Designing an antibody Fv against a Eubacteriales phage protein

This site on a phage protein from Eubacteriales posed a problem of charge and hydrogen bonding. Its short helices, strands and loops presented several lysines and arginines, an aspartate, many neutral polar groups and a few aromatic rings. An antibody covering such a surface has to replace the water it displaces with suitable partners.

Target sequence: MADNCIVCGKSLSISQYSGDGKYKSCPSCSQNNGKEHVYYEYPEHFGTTQKRASAKRPEGPQSHCESCRFDRGTYPKETLCREINK

Starting Fv: VH: QVQLVQSGAEVKKPGSSVKVSCKASGGSLNRQGIGWVRQAPGQGLEWVGSVIAIFGQTNYARKFQGRVTITADKSSNIAYMELTSLRFEDTAVYYCARGTIYSSDSSGVFVVGHFDVWGQGTTVTVSS VL: QSALTQPPSASGSPGQSVTISCTGTYNDDEDLDYVSWYQQHAGKVPKLMIFEVDKRASGVPDRFSGSKSGNTASLTVSGLQAEDEADYYCSSGNDDTGLVVFGGGTKLTVL

Predicted complex (target, then binder):
Amino acid sequence: MADNCIVCGKSLSISQYSGDGKYKSCPSCSQNNGKEHVYYEYPEHFGTTQKRASAKRPEGPQSHCESCRFDRGTYPKETLCREINK
Amino acid sequence: QVQLVQSGAEVKKPGSSVKVSCKASGGSLNRQGIGWVRQAPGQGLEWVGSVIAIFGQTNYARKFQGRVTITADKSSNIAYMELTSLRFEDTAVYYCARGTIYSSDSSGVFVVGHFDVWGQGTTVTVSS
Amino acid sequence: QSALTQPPSASGSPGQSVTISCTGTYNDDEDLDYVSWYQQHAGKVPKLMIFEVDKRASGVPDRFSGSKSGNTASLTVSGLQAEDEADYYCSSGNDDTGLVVFGGGTKLTVL
């Protein structure tokens, strides 16, 4: 069903964060790529919601990038998982 | 700009089935979902179900579970809704609509909402 | 099952403000952080007005606004105009269940 990232081995359907917290992967963009997670700058390209507030992420990050949610056709430059995990 | 064009009106007998198509043109639905919403004469909007083709996921309203099948063909950019064991109360206009995919980082469940592009509607009449 | 309650009707005179409420029950089918609002003129397809509580869809005038407090979302139409006469529906989706619900609708009359 969901494919795993060839770089980190984790599901493309589940968001990941870069180690420095500056990037977050978008599930729909990662699945569309099909091979590895696709990241954008976080929080700049995602947004927040109280629904997702947690102890680890009290700001409540949105799971999908704003381009997938509403600003379609204007996707920012993709950063691939292989670039993130250097 | 995506447009959704639906198949034509249907007249069906009770106990039969109907399959409505919804073709997207003018763009890809690779990162969005398709929802099906119906409206009986003089009534409100009622969600039937949704399909998220890139994740191979469908969701159905509990009321329709067991009678509805929603599919999508990514290569042709067509979604379908099939409703079986038709009853008189299934008489309605059936809309397909493009929506945003939302998910939780913890559950892995997806939902389609915020329907920004609507098909023209398909009238299904169940009559004896 | 619909779990979003809207008043069946609302009215106002031109230039006034009208607020339409959308109240959830306390079950898993509702997520007011993803509430959206749709306008439907008689004989027409629905049109998205507001999404994610308070974000305005493209081309929607700024006299339409959304908000949420507790378990109630609200659509406010300020500077009411004759063309605002329509049915209005709230809707929410839940990414824990995958389910979507619509409110019963509110017929807005411009007097």
């Amino acid at each position: 069903m969901a494919d795993n990232c060839i770089v980190c081995g984790k599901s493309l359907s589940i968001s990941q964060y870069s180690g420095d917290g500056k990037y977050k992967s978008c599930p729909s963009c990662s699945q569309n790529n099909g091979k590895e997670h696709v990241y954008y700058e976080y929080p700049e390209h995602f947004g927040t919601t109280q629904k997702r507030a947690s102890a680890k992420r009290p700001e409540g990050p949105q799971s999908h990038c704003e381009s997938c949610r509403f600003d379609r056709g204007t996707y920012p430059k993709e950063t691939l998982c292989r670039e993130i995990n250097k | 700009q995506v447009q959704l064009v639906q198949s034509g009106a249907e007249v069906k007998k009770p106990g039969s089935s109907v399959k409505v198509s919804c073709k997207a043109s003018g763009g890809s639905l690779n990162r969005q979902g398709i929802g099906w919403v119906r409206q009986a004469p003089g009534q409100g909007l009622e969600w039937v179900g949704s399909v998220i083709a890139i994740f191979g996921q469908t969701n159905y309203a509990r009321k329709f579970q067991g009678r509805v099948t929603i599919t999508a063909d990514k290569s042709s950019n067509i979604a379908y809704m099939e409703l079986t064991s038709l009853r008189f109360e299934d008489t309605a206009v059936y809309y397909c609509a493009r929506g945003t995919i939302y998910s939780s980082d913890s559950s892995g469940v997806f939902v389609v909402g915020h329907f920004d592009v609507w098909g023209q509607g398909t009238t299904v009449t169940v009559s004896s | 099952q619909s779990a979003l309650t809207q008043p069946p009707s609302a009215s106002g005179s031109p230039g006034q403000s009208v607020t339409i409420s959308c109240t959830g029950t306390y079950n898993d089918d509702e997520d007011l952080d993803y509430v959206s609002w749709y306008q439907q003129h008689a004989g027409k397809v629905p049109k998205l007005m507001i999404f994610e509580v308070d974000k305005r869809a493209s081309g929607v005038p700024d006299r339409f606004s959304g908000s949420k407090s507790g378990n109630t979302a609200s659509l406010t139409v300020s500077g009411l105009q004759a063309e605002d006469e329509a049915d209005y529906y709230c809707s929410s989706g839940n990414d824990d269940t995958g389910l979507v619900v619509f409110g019963g609708g509110t017929k807005l009359t411009v007097l």

Residues were numbered sequentially along each chain, without an antibody numbering scheme. Every structure, gain, loss and tie described here was computed rather than measured. Each round mutated the best design so far, called the template.

Round 1 tried heavy-chain Q32H/V109Y/D116R. Q32 had rested against target R72, D116 had formed a salt bridge with it, and V109 had no steady contact. Introducing these mutations improved predicted binding, and the mutant became the template. Heavy-chain H32 hydrogen-bonded to target D71 and heavy-chain R116 lay against it, while heavy-chain Y109 found no partner. A close approach between heavy-chain R98 and target R72, both positive, also disappeared. Engaging the acidic D71 probably suited these side chains better, though no single mutation could be credited.

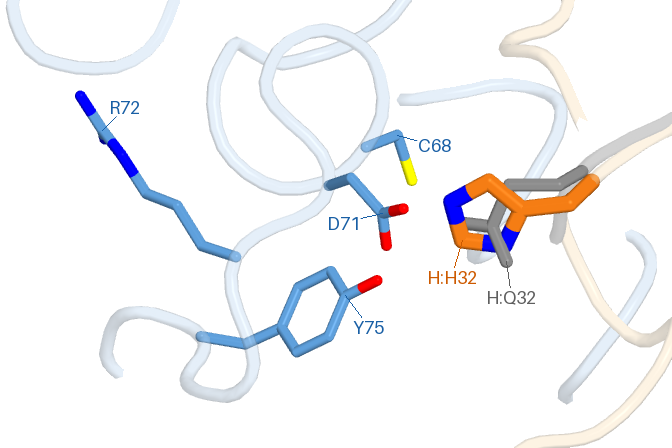
Heavy-chain Q32H with target C68, D71, R72 and Y75, showing the old side chain in gray, the new one in orange and target residues in blue. Dashes in these pictures mark polar contacts in a single prediction; a bond that most other predictions lack is treated as absent in the text.

Round 2 tried light-chain D95N, at an aspartate that formed salt bridges with target K51 and R52. Honestly, the mutant looked like a wash in the predictions, and the template stayed. The neutral amide only grazed those residues, while light-chain D33 gained contact with K51. Nearby acidic side chains may have cushioned the loss.

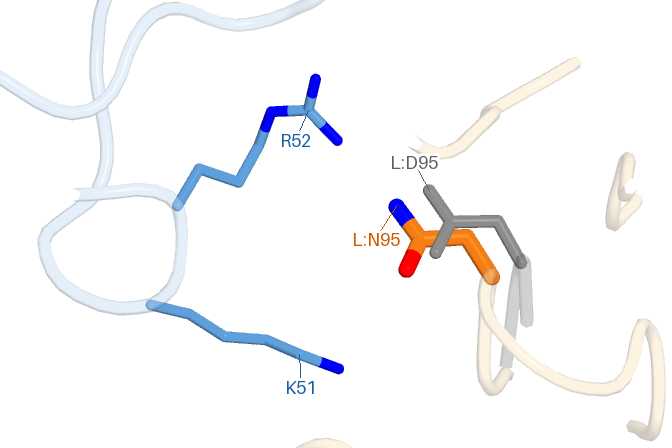
Light-chain D95N with target K51 and R52.

Round 3 combined heavy-chain T100S/H114G with light-chain D31Y. T100 had touched target R69, H114 had no steady contact, and D31 had paired with target K51. The effect on predicted binding was strongly negative, and the mutations were dropped. The Fv could no longer be placed reliably on the target. Glycine may have loosened CDR-H3, or the lost charge may have mattered, but the causes could not be separated.

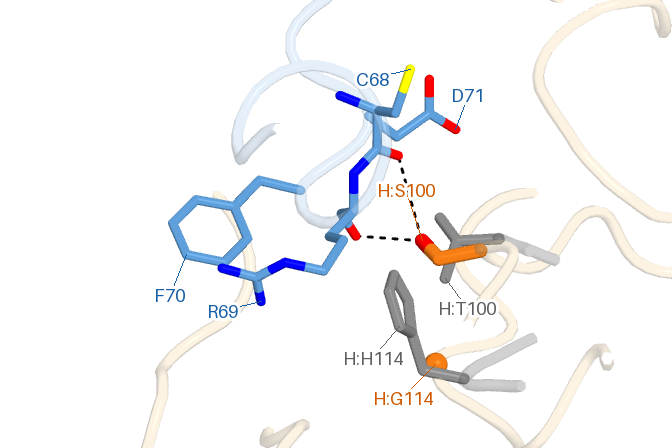
Heavy-chain T100S/H114G with target C68, R69, F70 and D71.

Round 4 tried heavy-chain I54Y/D105S. I54 had lain against target Q31 and N32, while D105 had touched target S15, paired with K24 and hydrogen-bonded to S63. The combination was unfavorable for predicted binding and was set aside. The tyrosine kept only Q31, and the serine held no steady contact. Losing a carboxylate beside a lysine was a plausible cost, although the bulkier ring may have contributed.

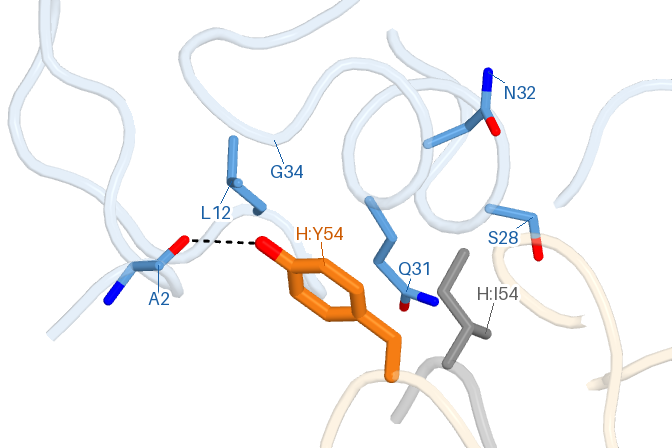
Heavy-chain I54Y with target A2, L12, S28, Q31, N32 and G34.

Round 5 tried heavy-chain H32K/Y102S/D105Y. H32 had bonded to target D71, Y102 had leaned on target R69, and D105 had engaged target S15, K24 and S63. The computed call: far worse, leaving the template unchanged. No dependable bound structure emerged. Disturbing three sets of contacts at once was probably more than the interface could absorb.

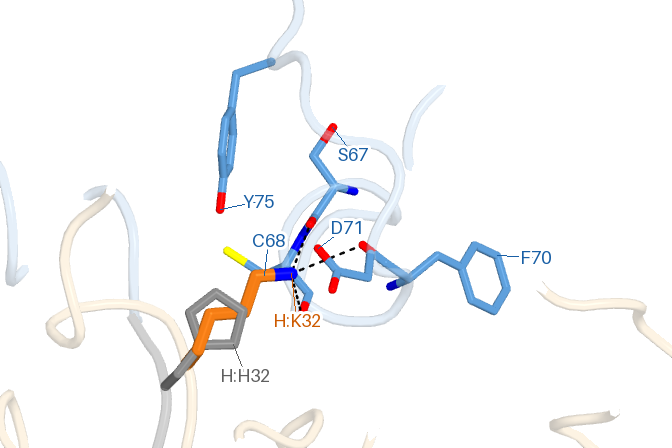
Heavy-chain H32K with target S67, C68, F70, D71 and Y75.

Round 6 tried heavy-chain T100Y/H114E/R116S. T100 had touched target R69 and R116 had touched target D71, while H114 lacked a steady partner. Predicted binding after these mutations was far worse than that of the template, which was retained. The geometry of the complex was uncertain. Crowding by the tyrosine and a more negative loop near target D71 were both possible causes.

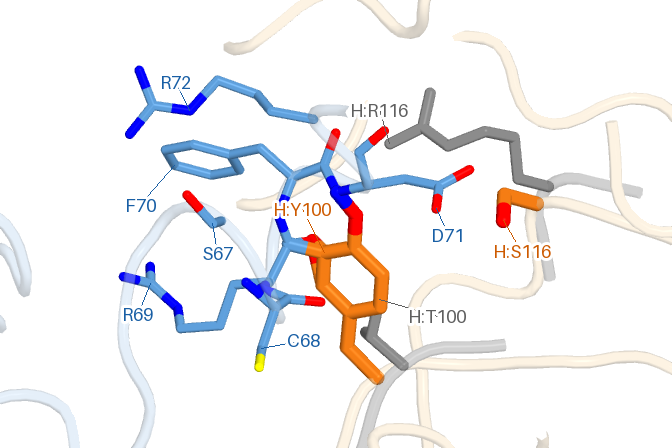
Heavy-chain T100Y/R116S with target S67, C68, R69, F70, D71 and R72.

Round 7 tried heavy-chain R31V/S104W. R31 had stretched across target S28, C29, N32, C68 and Y75, hydrogen-bonding to the last, while S104 had only brushed target R52. Introducing the pair brought a steep decline in predicted binding, and it was discarded. No convincing complex was found. Valine was presumably too short to cover the arginine's patch, and tryptophan may have been too large for its place.

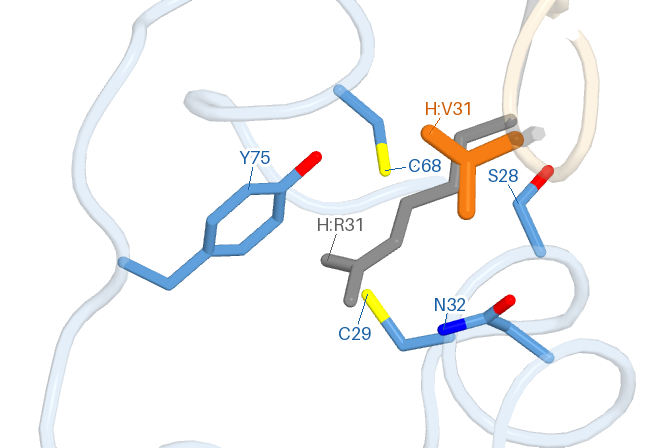
Heavy-chain R31V with target S28, C29, N32, C68 and Y75.

Round 8 tried light-chain N94D, at a CDR-L3 residue hydrogen-bonded to target K51. In truth, the modelled mutant looked no better or worse, so the template stayed. The aspartate made no steady contact, and light-chain D96 lost its salt bridge to K51, while new hydrogen bonds formed to target R52 and S63. Another acid apparently added little to an already acidic loop.

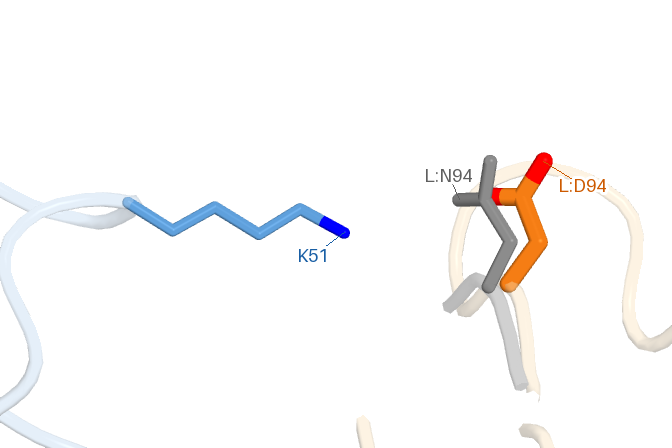
Light-chain N94D with target K51.

Round 9 tried light-chain D31W/D33Y in CDR-L1. D31 had formed a salt bridge with target K51, and D33 had hydrogen-bonded to target T49 and the K51 backbone. The effect on predicted binding was neutral, and the pair was not kept. The tryptophan found no lasting partner, but the tyrosine lay against target Q50 and K51. That packing may have offset the lost polar contacts.

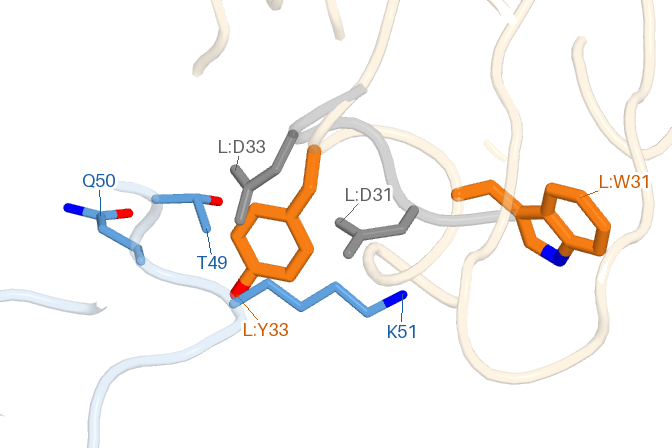
Light-chain D31W/D33Y with target T49, Q50 and K51.

Round 10 tried heavy-chain R98Y at the base of CDR-H3, where the arginine formed a salt bridge with target D71. R98Y was highly unfavorable for predicted binding and was rejected. The mutant had no reliable binding orientation. Because this mutation came alone, it pointed directly to the arginine, most likely to a charge pairing that tyrosine could not supply.

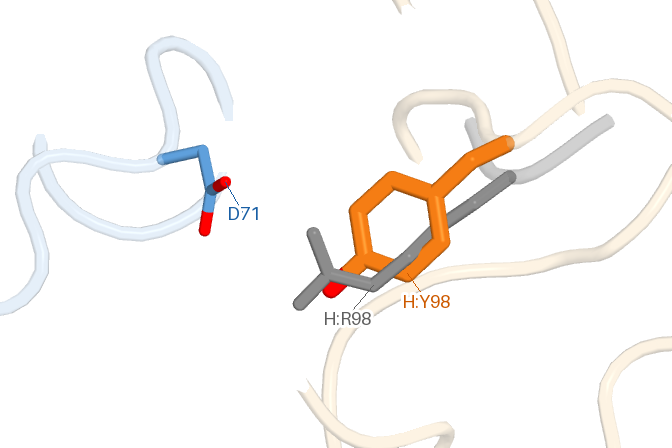
Heavy-chain R98Y with target D71.

Round 11 tried heavy-chain I101T, at a CDR-H3 residue resting against target H64. The computed call: much worse, so the isoleucine stayed. The new contacts could not be established. Threonine is branched like isoleucine but smaller and polar, which suggested that this spot needed hydrophobic bulk, either against the histidine or to shape the loop.

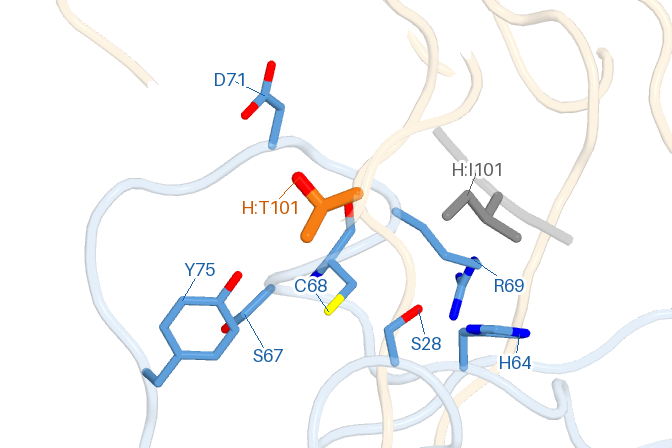
Heavy-chain I101T, laid onto the template's pose, with target S28, H64, S67, C68, R69, D71 and Y75.

Round 12 tried heavy-chain S104N, where the serine scarcely reached target R52. Predicted binding after the mutation was on par with that of the template, which stayed. The longer asparagine settled against R52, and heavy-chain S103 gained a hydrogen bond to target S63. These contacts may only have repaid the cost of removing water from polar groups.

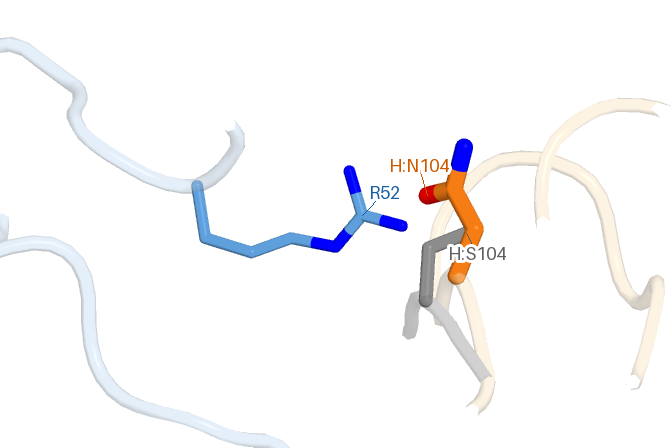
Heavy-chain S104N with target R52.

Round 13 tried heavy-chain N30S, at a CDR-H1 residue in glancing contact with target N32. Introducing it produced no real shift in predicted binding, and it was not carried forward. The serine hydrogen-bonded to N32, but water probably served about as well as a partner there.

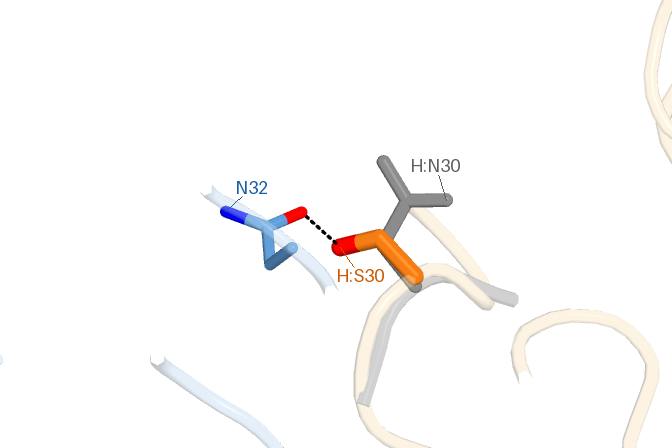
Heavy-chain N30S with target N32.

Round 14 tried heavy-chain S106D, at a CDR-H3 position with no steady target contact. Honestly, the mutant looked like an improvement in the predictions, and it became the template. The aspartate made no steady contact either, so contacts did not explain the gain. Longer-range attraction to the basic site or a change in loop shape were possibilities.

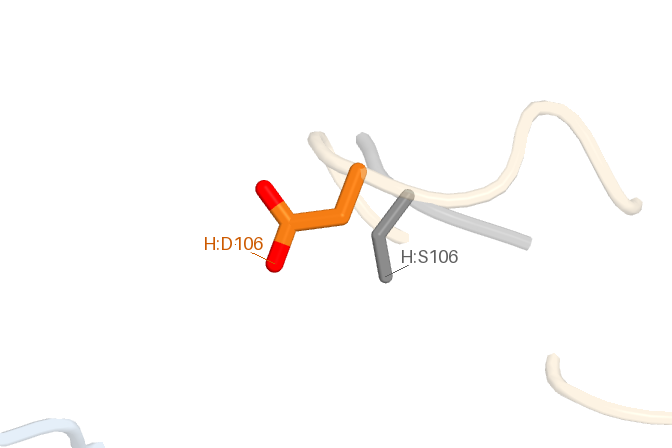
Heavy-chain S106D, with no target residue close enough to be drawn.

Round 15 combined heavy-chain T100S with light-chain V53E. T100 had lain against target R69 and hydrogen-bonded to its backbone, while V53 had no steady partner. The effect on predicted binding was positive, and both entered the template. The serine preserved both contacts and the glutamate made none. Elsewhere, hydrogen bonds were gained to target R52 and lost to target K51. Added negative charge may have helped, but neither mutation was tested alone. The result also made T100S an unlikely sole cause of the loss in round 3.

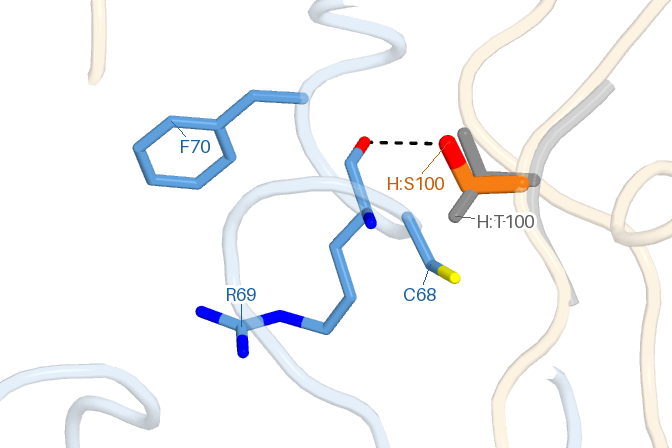
Heavy-chain T100S with target C68, R69 and F70.

Round 16 tried light-chain Y34F, at a CDR-L1 tyrosine that touched target K51 and hydrogen-bonded to target R52. Y34F was favorable for predicted binding and was kept. The phenylalanine lay against both residues, and heavy-chain H32 gained a hydrogen bond to the backbone of target C68. A plain ring may have fitted these long, positive side chains better, with no hydroxyl to strip of water.

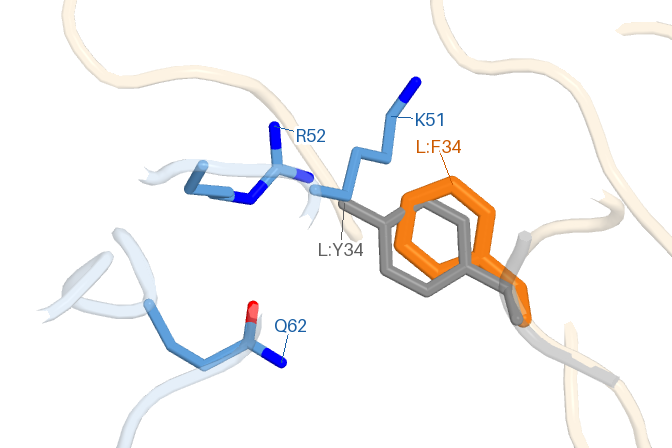
Light-chain Y34F with target K51, R52 and Q62.

The best design overall carried heavy-chain Q32H/T100S/S106D/V109Y/D116R and light-chain Y34F/V53E. It was predicted to bind far better than the starting Fv, and its interface was modelled with confidence.

Final Fv: VH: QVQLVQSGAEVKKPGSSVKVSCKASGGSLNRHGIGWVRQAPGQGLEWVGSVIAIFGQTNYARKFQGRVTITADKSSNIAYMELTSLRFEDTAVYYCARGSIYSSDDSGYFVVGHFRVWGQGTTVTVSS VL: QSALTQPPSASGSPGQSVTISCTGTYNDDEDLDFVSWYQQHAGKVPKLMIFEEDKRASGVPDRFSGSKSGNTASLTVSGLQAEDEADYYCSSGNDDTGLVVFGGGTKLTVL

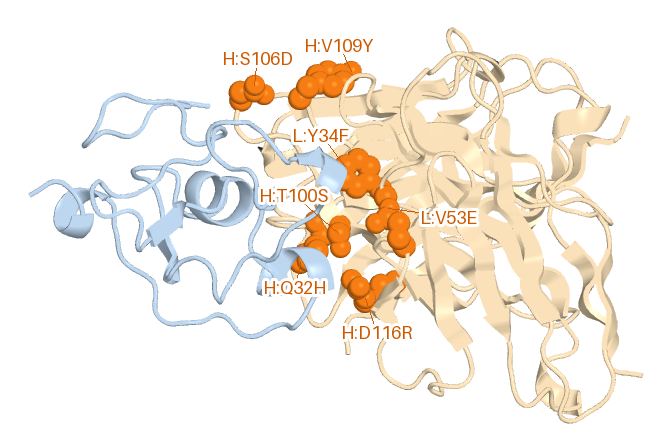
The whole final complex, with the target in pale blue, the Fv in pale orange and side chains that differ from the start as orange spheres.

For this target, the predictions favored matching charge patch by patch. Target D71 was best served by heavy-chain R98, accompanied by heavy-chain H32 and R116, and target H64 by the hydrophobic heavy-chain I101. R98 and I101 had the clearest support, since replacing either alone caused a large predicted loss. Heavy-chain R31 spanning its broad patch, a small residue at heavy-chain 100 beside target R69, and heavy-chain D105 against target K24 also appeared useful, though that evidence came from combined mutations.

At target K51 and R52, the predictions favored phenylalanine over tyrosine at light-chain 34 and tolerated the loss of some surrounding acids. They also favored an acid outside direct contact at heavy-chain 106, and possibly at light-chain 53, whereas extra polar contacts alone earned little. The changes to avoid were removing the positive charge facing target D71, making heavy-chain 101 smaller and polar, and replacing several well-matched heavy-chain contacts with side chains of very different size.